The target was a PIN domain-containing protein from Cyanophyceae.

Target sequence: MICPTKKLHYWDSCVFLAFLKNEKDKINDCISVLKAAENGQVIIVTSALTFIEVVKLEKGQPKLPKESEEKIRDFFRHEWIYIYDVDRKVGELARELMWQYQALKPKDATHVATAIKARVDVLDTFDDGLLKLSGEIGDPPLIIRKPFFEVQLDLF

Starting minibinder sequence: NAARRILRDIDNALFVLKYFGGPGSNDELDEKVREPLEQIKDILRSSPFDSKTKRRIKRLLRKAIKIAGKDMPNQAAQLEDIVEEVDAS

Folding the sequences together gives this model.
């Protein structure tokens, strides 16, 4: 059977945080991709590094209720979120990217290297530094955009 | 198109509550906030978007905002923005 084409959207940590924090100017775009993932049109791809970066929701925040921590863990267990380990190949590629793009920080290089390894259709991010690299970084060149998926909303 | 935008924003607020309602969220509060929002969806789907309907929607939004209270400040702020959208429409 010819598989319906699912789009692979790589999410870096800032996109996950925008959703989990309910960030006003970003939340609707994040939801558009998540709705597409629920509908089987998208697989969200990320790196295990995301777990290190998604440690708290607000600077100076008091401890989270245990229930909130459990909900965040359960969120990352959905079948439409695929998480790649940071293995030797990713580490070596990330280092090569940092040699070529000296402004690229290790965390960003790891996300980009993981997106390349996973052969994603697009890397979703709010990071202007990464957005500027769209069409330049990676082979084939990686498409890097703010999160978006065209969603049809039924009204009558 | 105002009704369409309002419905989208309500549906997005409900989507957030489905997974994680933001800082301060817990299952009990999330369910209590969800109830009036689901009623707003039903109203928008079944009623013309006139002054009477806008007043009904705003009353339910204010109920949800009161329930969210200080405990879920980002959720309350999101719902207050929707009240402003209704007023501007």
């Amino acid at each position: 059977m010819i598989c319906p084409t699912k789009k692979l959207h790589y999410w870096d940590s800032c996109v996950f945080l925008a959703f989990l924090k309910n960030e006003k100017d970003k939340i609707n775009d994040c939801i558009s991709v998540l709705k597409a993932a629920e509908n089987g049109q998208v697989i969200i791809v990320t790196s295990a590094l995301t777990f290190i970066e998604v440690v708290k929701l607000e600077k100076g925040q008091p401890k989270l209720p245990k229930e909130s921590e459990e909900k965040i863990r359960d969120f990352f267990r959905h079948e439409w979120i695929y998480i790649y380990d940071v293995d030797r190949k990713v580490g070596e590629l990330a280092r090569e990217l940092m040699w070529q793009y000296q402004a690229l920080k290790p965390k960003d290089a790891t996300h980009v290297a993981t997106a390349i390894k996973a052969r994603v259709d697009v890397l979703d991010t709010f990071d202007d530094g990464l957005l500027k690299l769209s069409g330049e970084i990676g082979d084939p060149p990686l498409i890097i955009r703010k999160p978006f998926f065209e969603v049809q909303l039924d009204l009558f | 198109n105002a009704a369409r935008r309002i419905l989208r924003d309500i549906d997005n607020a409900l989507f957030v509550l489905k997974y994680f309602g933001g800082p301060g969220s817990n299952d009990e509060l999330d369910e209590k906030v969800r109830e009036p929002l689901e009623q707003i969806k039903d109203i928008l789907r079944s009623s013309p978007f006139d002054s009477k309907t806008k007043r009904r929607i705003k009353r339910l939004l204010r109920k949800a905002i009161k329930i969210a209270g200080k405990d879920m400040p980002n959720q309350a702020a999101q719902l207050e923005d929707i009240v402003e959208e209704v007023d501007a429409s």

All structures and binding outcomes described here came from a structure prediction model, and none was measured experimentally.

The first round introduced N26T in the loop after the binder's first helix, and the modelled interface improved. Threonine, like asparagine before it, only grazed the target's Glu67 and Lys71, while the binder's Arg4, Leu7 and Arg8 lost their contacts with the target's tail at Leu153 and Leu155. The contacts therefore did not explain the gain, although a small, branched side chain may have steadied the loop. This variant became the template.

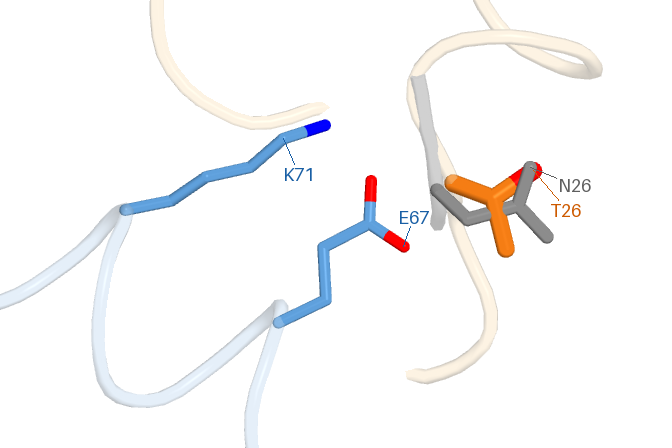
N26T beside target Glu67 and Lys71, with the old side chain in gray, the new one in orange and target residues in blue. In every panel, a dashed line is a polar contact in that particular model; some don't hold up in repeat predictions, and the text doesn't count them.

In the second round, T26K sent computed binding sharply down. The lysine found no stable partner, despite the nearby target Glu67. Binder Phe20 left target Leu57 and Ser68 and picked up target Phe19, and binder Asp27 lost its backbone hydrogen bond to Glu67. A long, flexible side chain apparently changed how the surrounding loop was seated.

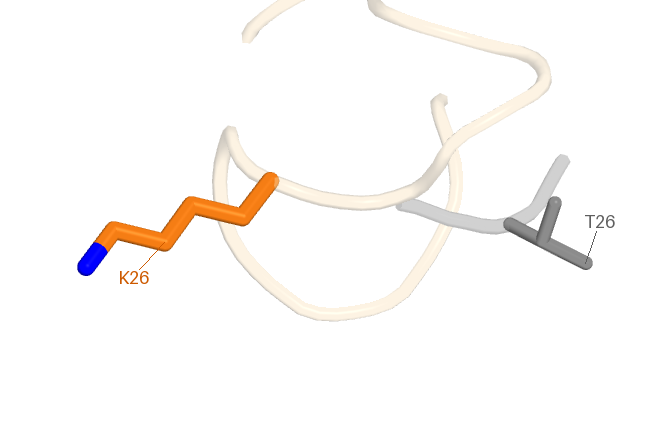
T26K, with the old binder laid onto the new pose and no target residue near enough to draw.

F15W, in the first helix, ranked lower than the template in round three. The binder's phenylalanine had rested against target Phe19, Ile31, Leu34, Lys35 and Glu38. Tryptophan kept most of this packing and formed a hydrogen bond to Glu38, but binder Tyr19 lost touch with target Phe19. The larger ring may have disturbed its neighbor on this shared, largely nonpolar surface.

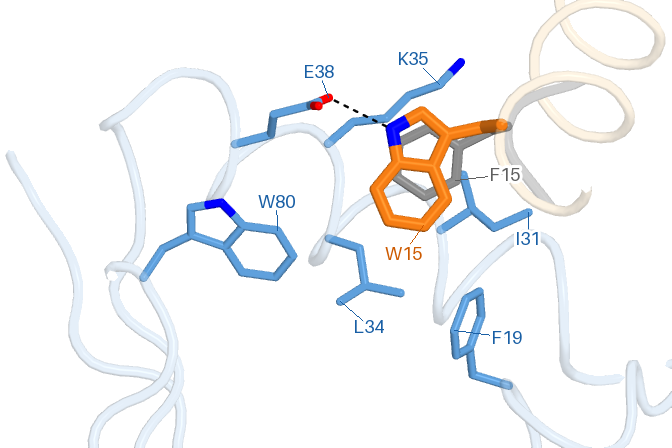
F15W among target Phe19, Ile31, Leu34, Lys35, Glu38 and Trp80.

Round four tested N12F, one helical turn away, and the modelled interface deteriorated severely. The binder's asparagine had hydrogen-bonded to target Asn28 and Lys35 while lying against Ile31. The variant could not be placed on the target with confidence, so its contacts were unknown. A phenyl ring cannot make those hydrogen bonds and was plausibly too bulky for the site.

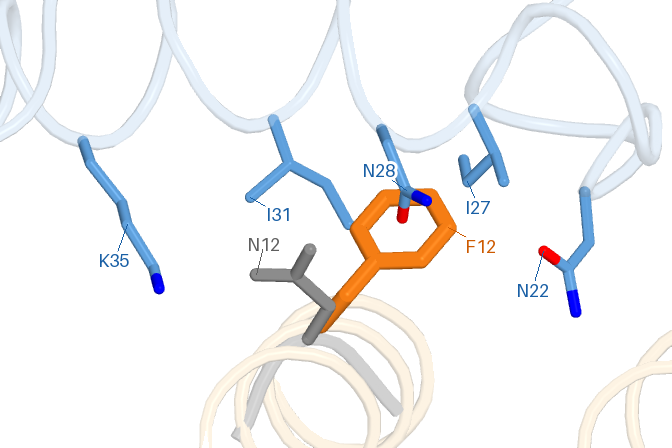
N12F laid onto the earlier design's pose, near target Asn22, Ile27, Asn28, Ile31 and Lys35.

The fifth mutation, T26P, was predicted to weaken binding greatly. Proline made no lasting contact, and the binder shifted on the target. As with lysine, binder Phe20 came away from target Leu57 and Ser68, and the backbone bond from binder Asp27 to target Glu67 disappeared. Since a flexible and a rigid residue caused the same losses, position 26 probably mattered through the loop shape it allowed.

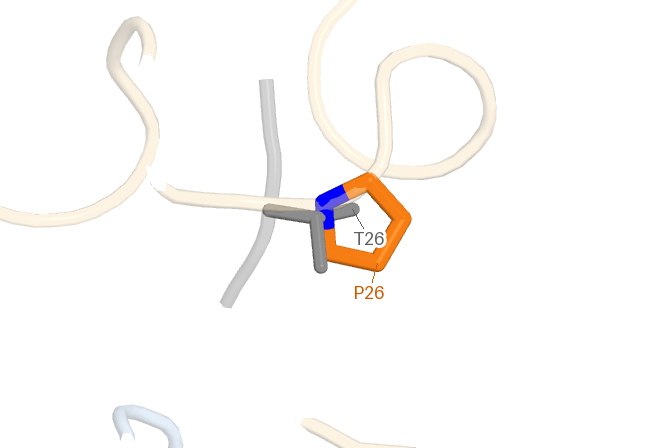
T26P, with the old binder laid onto the new pose and no target residue within drawing range.

Round six combined F15A/D81E, which was computed to be unfavorable. Alanine reached only target Ile31, giving up the rest of the ring's packing. Binder Tyr19 gained target Leu34 but lost His78, and binder Phe20 traded target Ser68 for Phe19. In the fourth helix, Glu81 preserved the aspartate's salt bridge to target Lys24 and added some packing against it. The missing ring was the likelier cause, though the mutations were not separated.

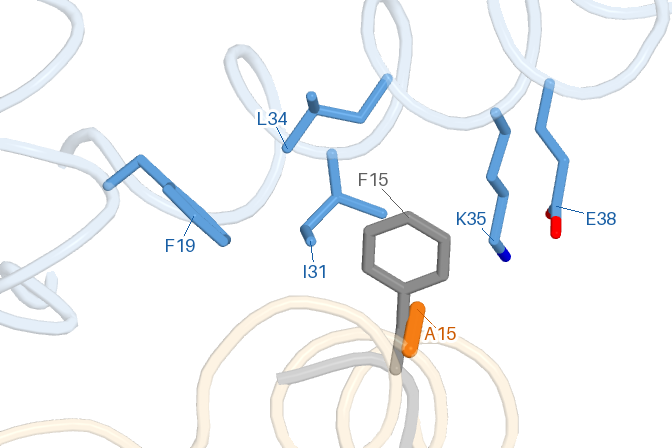
F15A with target Phe19, Ile31, Leu34, Lys35 and Glu38.

With F15Y in round seven, computed binding went down. Tyrosine retained all of the phenylalanine's partners and added a hydrogen bond to target Glu38, so the contacts offered no clear explanation. Burying a polar group may have cost more than the bond returned, particularly as Glu38 already engaged binder Lys18 and Tyr19. Neither tyrosine nor tryptophan had profited from bonding to it.

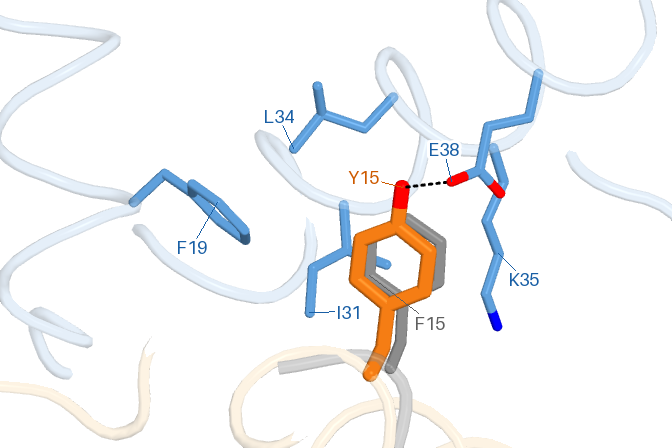
F15Y against target Phe19, Ile31, Leu34, Lys35 and Glu38.

The eighth round paired N12L/F15S, and the variant ranked far lower. Leu12 touched target Asn28 and Ile31 but could not replace the asparagine's hydrogen bonds, while Ser15 retained only Ile31. Binder Val16 and Tyr19 gained contacts on the same target helix, yet Tyr19 lost target His78 and binder Phe20 lost target Ser68. Placing a hydrocarbon at a polar site and a small polar group at a nonpolar one probably hurt in both places, in unknown proportions.

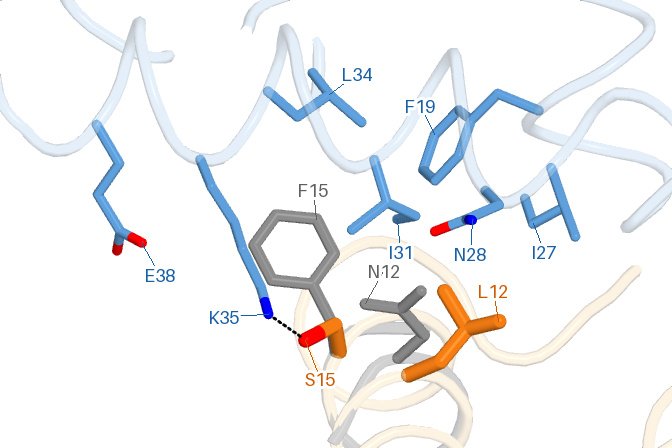
N12L/F15S with target Phe19, Ile27, Asn28, Ile31, Leu34, Lys35 and Glu38.

Round nine brought R8L/Q78N, which was predicted to strengthen binding. In the binder's first helix, Arg8 had no persistent contact in the template, whereas leucine settled against Val151 in the target's tail, a natural nonpolar pairing. In the fourth helix, Gln78 had hydrogen-bonded to target Asn22, and the shorter asparagine bonded to that residue's backbone. Binder Val16 also gained target Ile31. Either mutation could have been responsible, and both joined N26T in the new template.

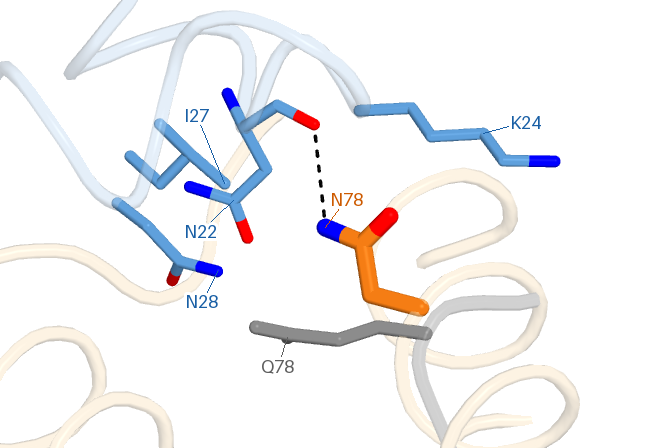
Q78N near target Asn22, Lys24, Ile27 and Asn28.

In round ten, Y19F/T26K made the modelled interface deteriorate markedly. At the end of the binder's first helix, the new phenylalanine still lay among target Phe19, Phe75, His78 and Trp80, but lacked the hydroxyl that had bonded to Glu38. Lys26 gave up the packing that threonine made with target Glu67 in this template, and binder Phe20 again left target Leu57 and Ser68. T26K alone had been very damaging earlier, so the hydroxyl's value could not be judged here.

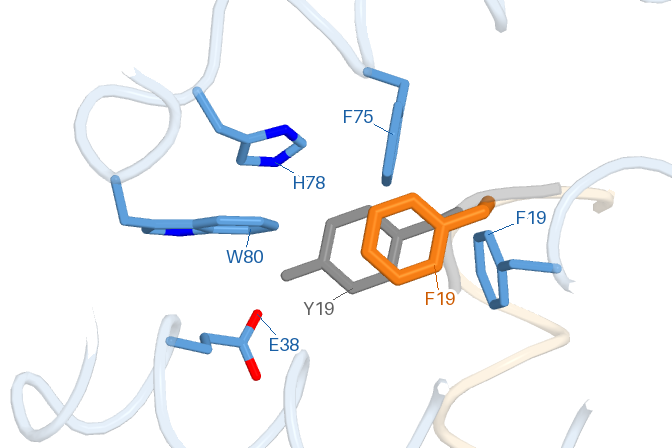
Y19F among target Phe19, Glu38, Phe75, His78 and Trp80.

S25W, the loop mutation of round eleven, was computed to be strongly unfavorable. Tryptophan maintained the serine's backbone hydrogen bond with target Ser68 and added packing on Glu67 and Lys71. However, binder Asp27 and Asp30, in the second helix, both lost their salt bridges to Lys71, and binder Pro23 left target Lys21. The bulky ring seemed to have come between Lys71 and its acidic partners.

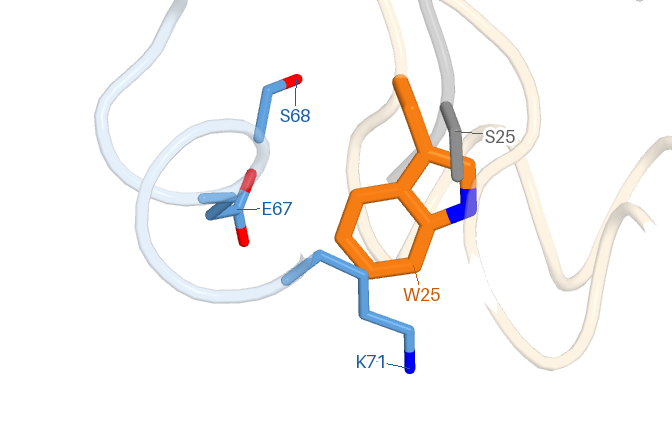
S25W beside target Glu67, Ser68 and Lys71.

Computed binding fell steeply with Y19F/G22Q in round twelve. Once more, position 19 kept its aromatic neighbors and lost the hydrogen bond to target Glu38. In the binder's loop, Gly22 had lightly brushed target Leu20 and Asn22, and glutamine held no contact. Binder Phe20 slipped off target Leu57 and Ser68, and binder Val16 off target Ile27. Glycine permits backbone angles that other residues resist, so a distorted loop was as plausible a cause as the missing hydroxyl.

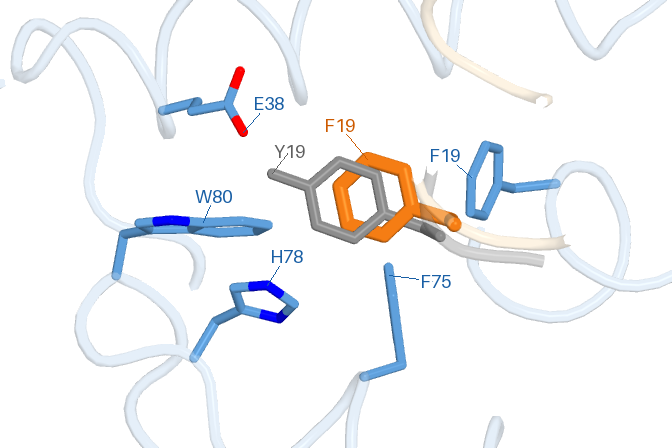
Y19F with target Phe19, Glu38, Phe75, His78 and Trp80.

Round thirteen changed the loop with G22D/S25G, which ranked much lower than the template. Asp22 made only a glancing contact with target Asn22, and Gly25 lost the backbone hydrogen bond to target Ser68. Binder Val16, Tyr19 and Phe20 lost target Ile31, Trp80 and Ser68, respectively, although Phe20 gained Phe75. Removing glycine from one position and adding it at another probably reshaped the loop, but neither mutation could be singled out.

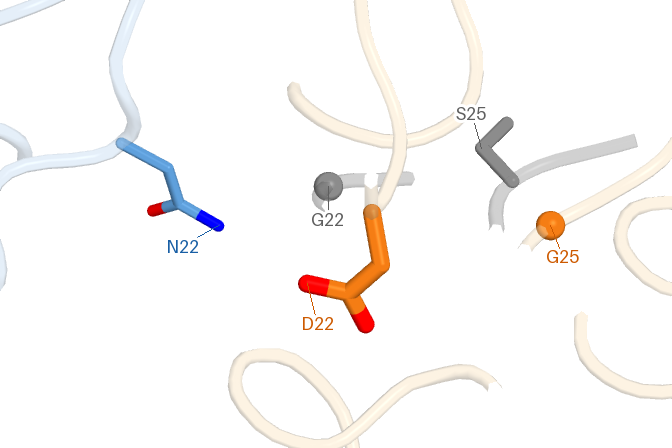
G22D/S25G near target Asn22, with the old binder laid onto the new pose.

S25A/N74S left computed binding essentially unchanged in round fourteen, and the template was retained. Ala25 lacked the bond to target Ser68 and merely skimmed Glu67. In the fourth helix, Ser74 rested against target Asn22 in place of the asparagine's hydrogen bond to the Lys21 backbone. Binder Val16 and Pro23 also shed contacts. Unless the mutations offset each other, neither hydrogen bond appeared essential when the replacements were small.

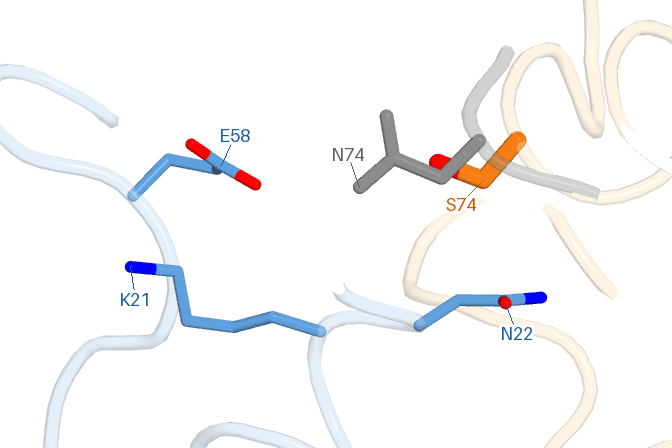
N74S near target Lys21, Asn22 and Glu58.

In round fifteen, F20A/N74H was predicted to weaken binding substantially. Binder Phe20, at the start of the loop, had nestled among target Leu20, Leu57, Ser68, Lys71 and Ile72. Alanine lost all of these and touched only target Phe19, while binder Pro23 left target Lys21 and Leu57. His74 exchanged the bond to the Lys21 backbone for contact with target Asn22, as serine had done without evident harm. This pointed to the emptied pocket as the main cause, though histidine's bulk could have contributed.

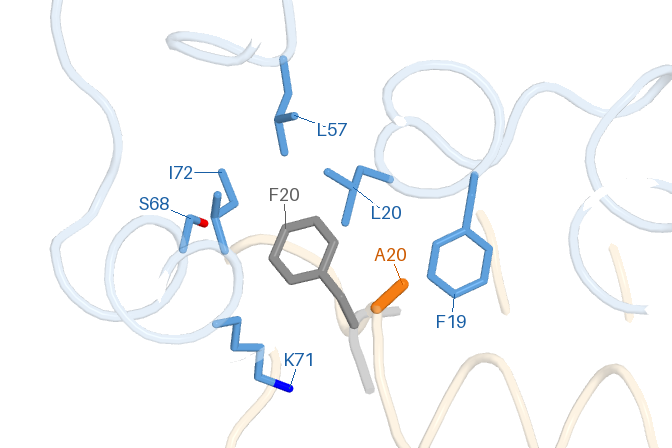
F20A with target Phe19, Leu20, Leu57, Ser68, Lys71 and Ile72.

The modelled interface deteriorated greatly with Y19W in round sixteen. Tryptophan stayed against target His78 and Trp80 but lost the tyrosine's packing on target Phe19 and Phe75, along with its hydrogen bond to Glu38. Binder Pro23 also left target Leu57. The wider ring apparently fitted the aromatic cluster poorly, and every variant lacking the tyrosine hydroxyl had ranked far lower.

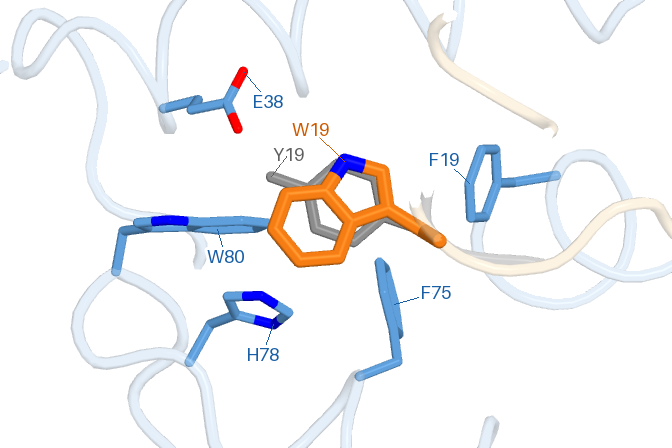
Y19W among target Phe19, Glu38, Phe75, His78 and Trp80.

The best design overall was the template from round nine, carrying R8L/N26T/Q78N. It ranked far higher than the starting minibinder, and its interface was predicted with confidence.

Final sequence: NAARRILLDIDNALFVLKYFGGPGSTDELDEKVREPLEQIKDILRSSPFDSKTKRRIKRLLRKAIKIAGKDMPNQAANLEDIVEEVDAS

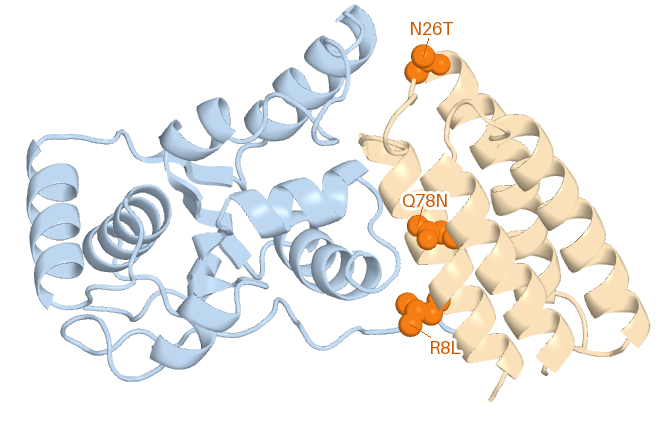
The final complex, with the target in pale blue, the binder in pale orange and the side chains that differ from the start as orange spheres.

The predictions favored a binder anchored by aromatic side chains of particular sizes: Phe15 on target Ile31, Leu34 and Lys35, Tyr19 in the target's aromatic cluster with its hydroxyl on Glu38, and Phe20 in the pocket lined by target Leu20, Leu57 and Ile72. Around these, they favored Asn12 bonding to target Asn28 and Lys35. The best design also kept salt bridges from binder Asp11, Lys18 and Asp81 to target Lys35, Glu38 and Lys24, and from binder Asp27 and Asp30 to target Lys71. Leucine at binder position 8, facing target Val151, and asparagine at 78, facing target Asn22, were favored as a pair.

In the binder's loop, the predictions supported threonine at 26, serine or alanine at 25, and keeping glycine at 22. The changes they argued against were lysine or proline at 26, tryptophan at 15, 19 or 25, tyrosine at 15, nonpolar residues at 12, and small side chains in place of the aromatic anchors.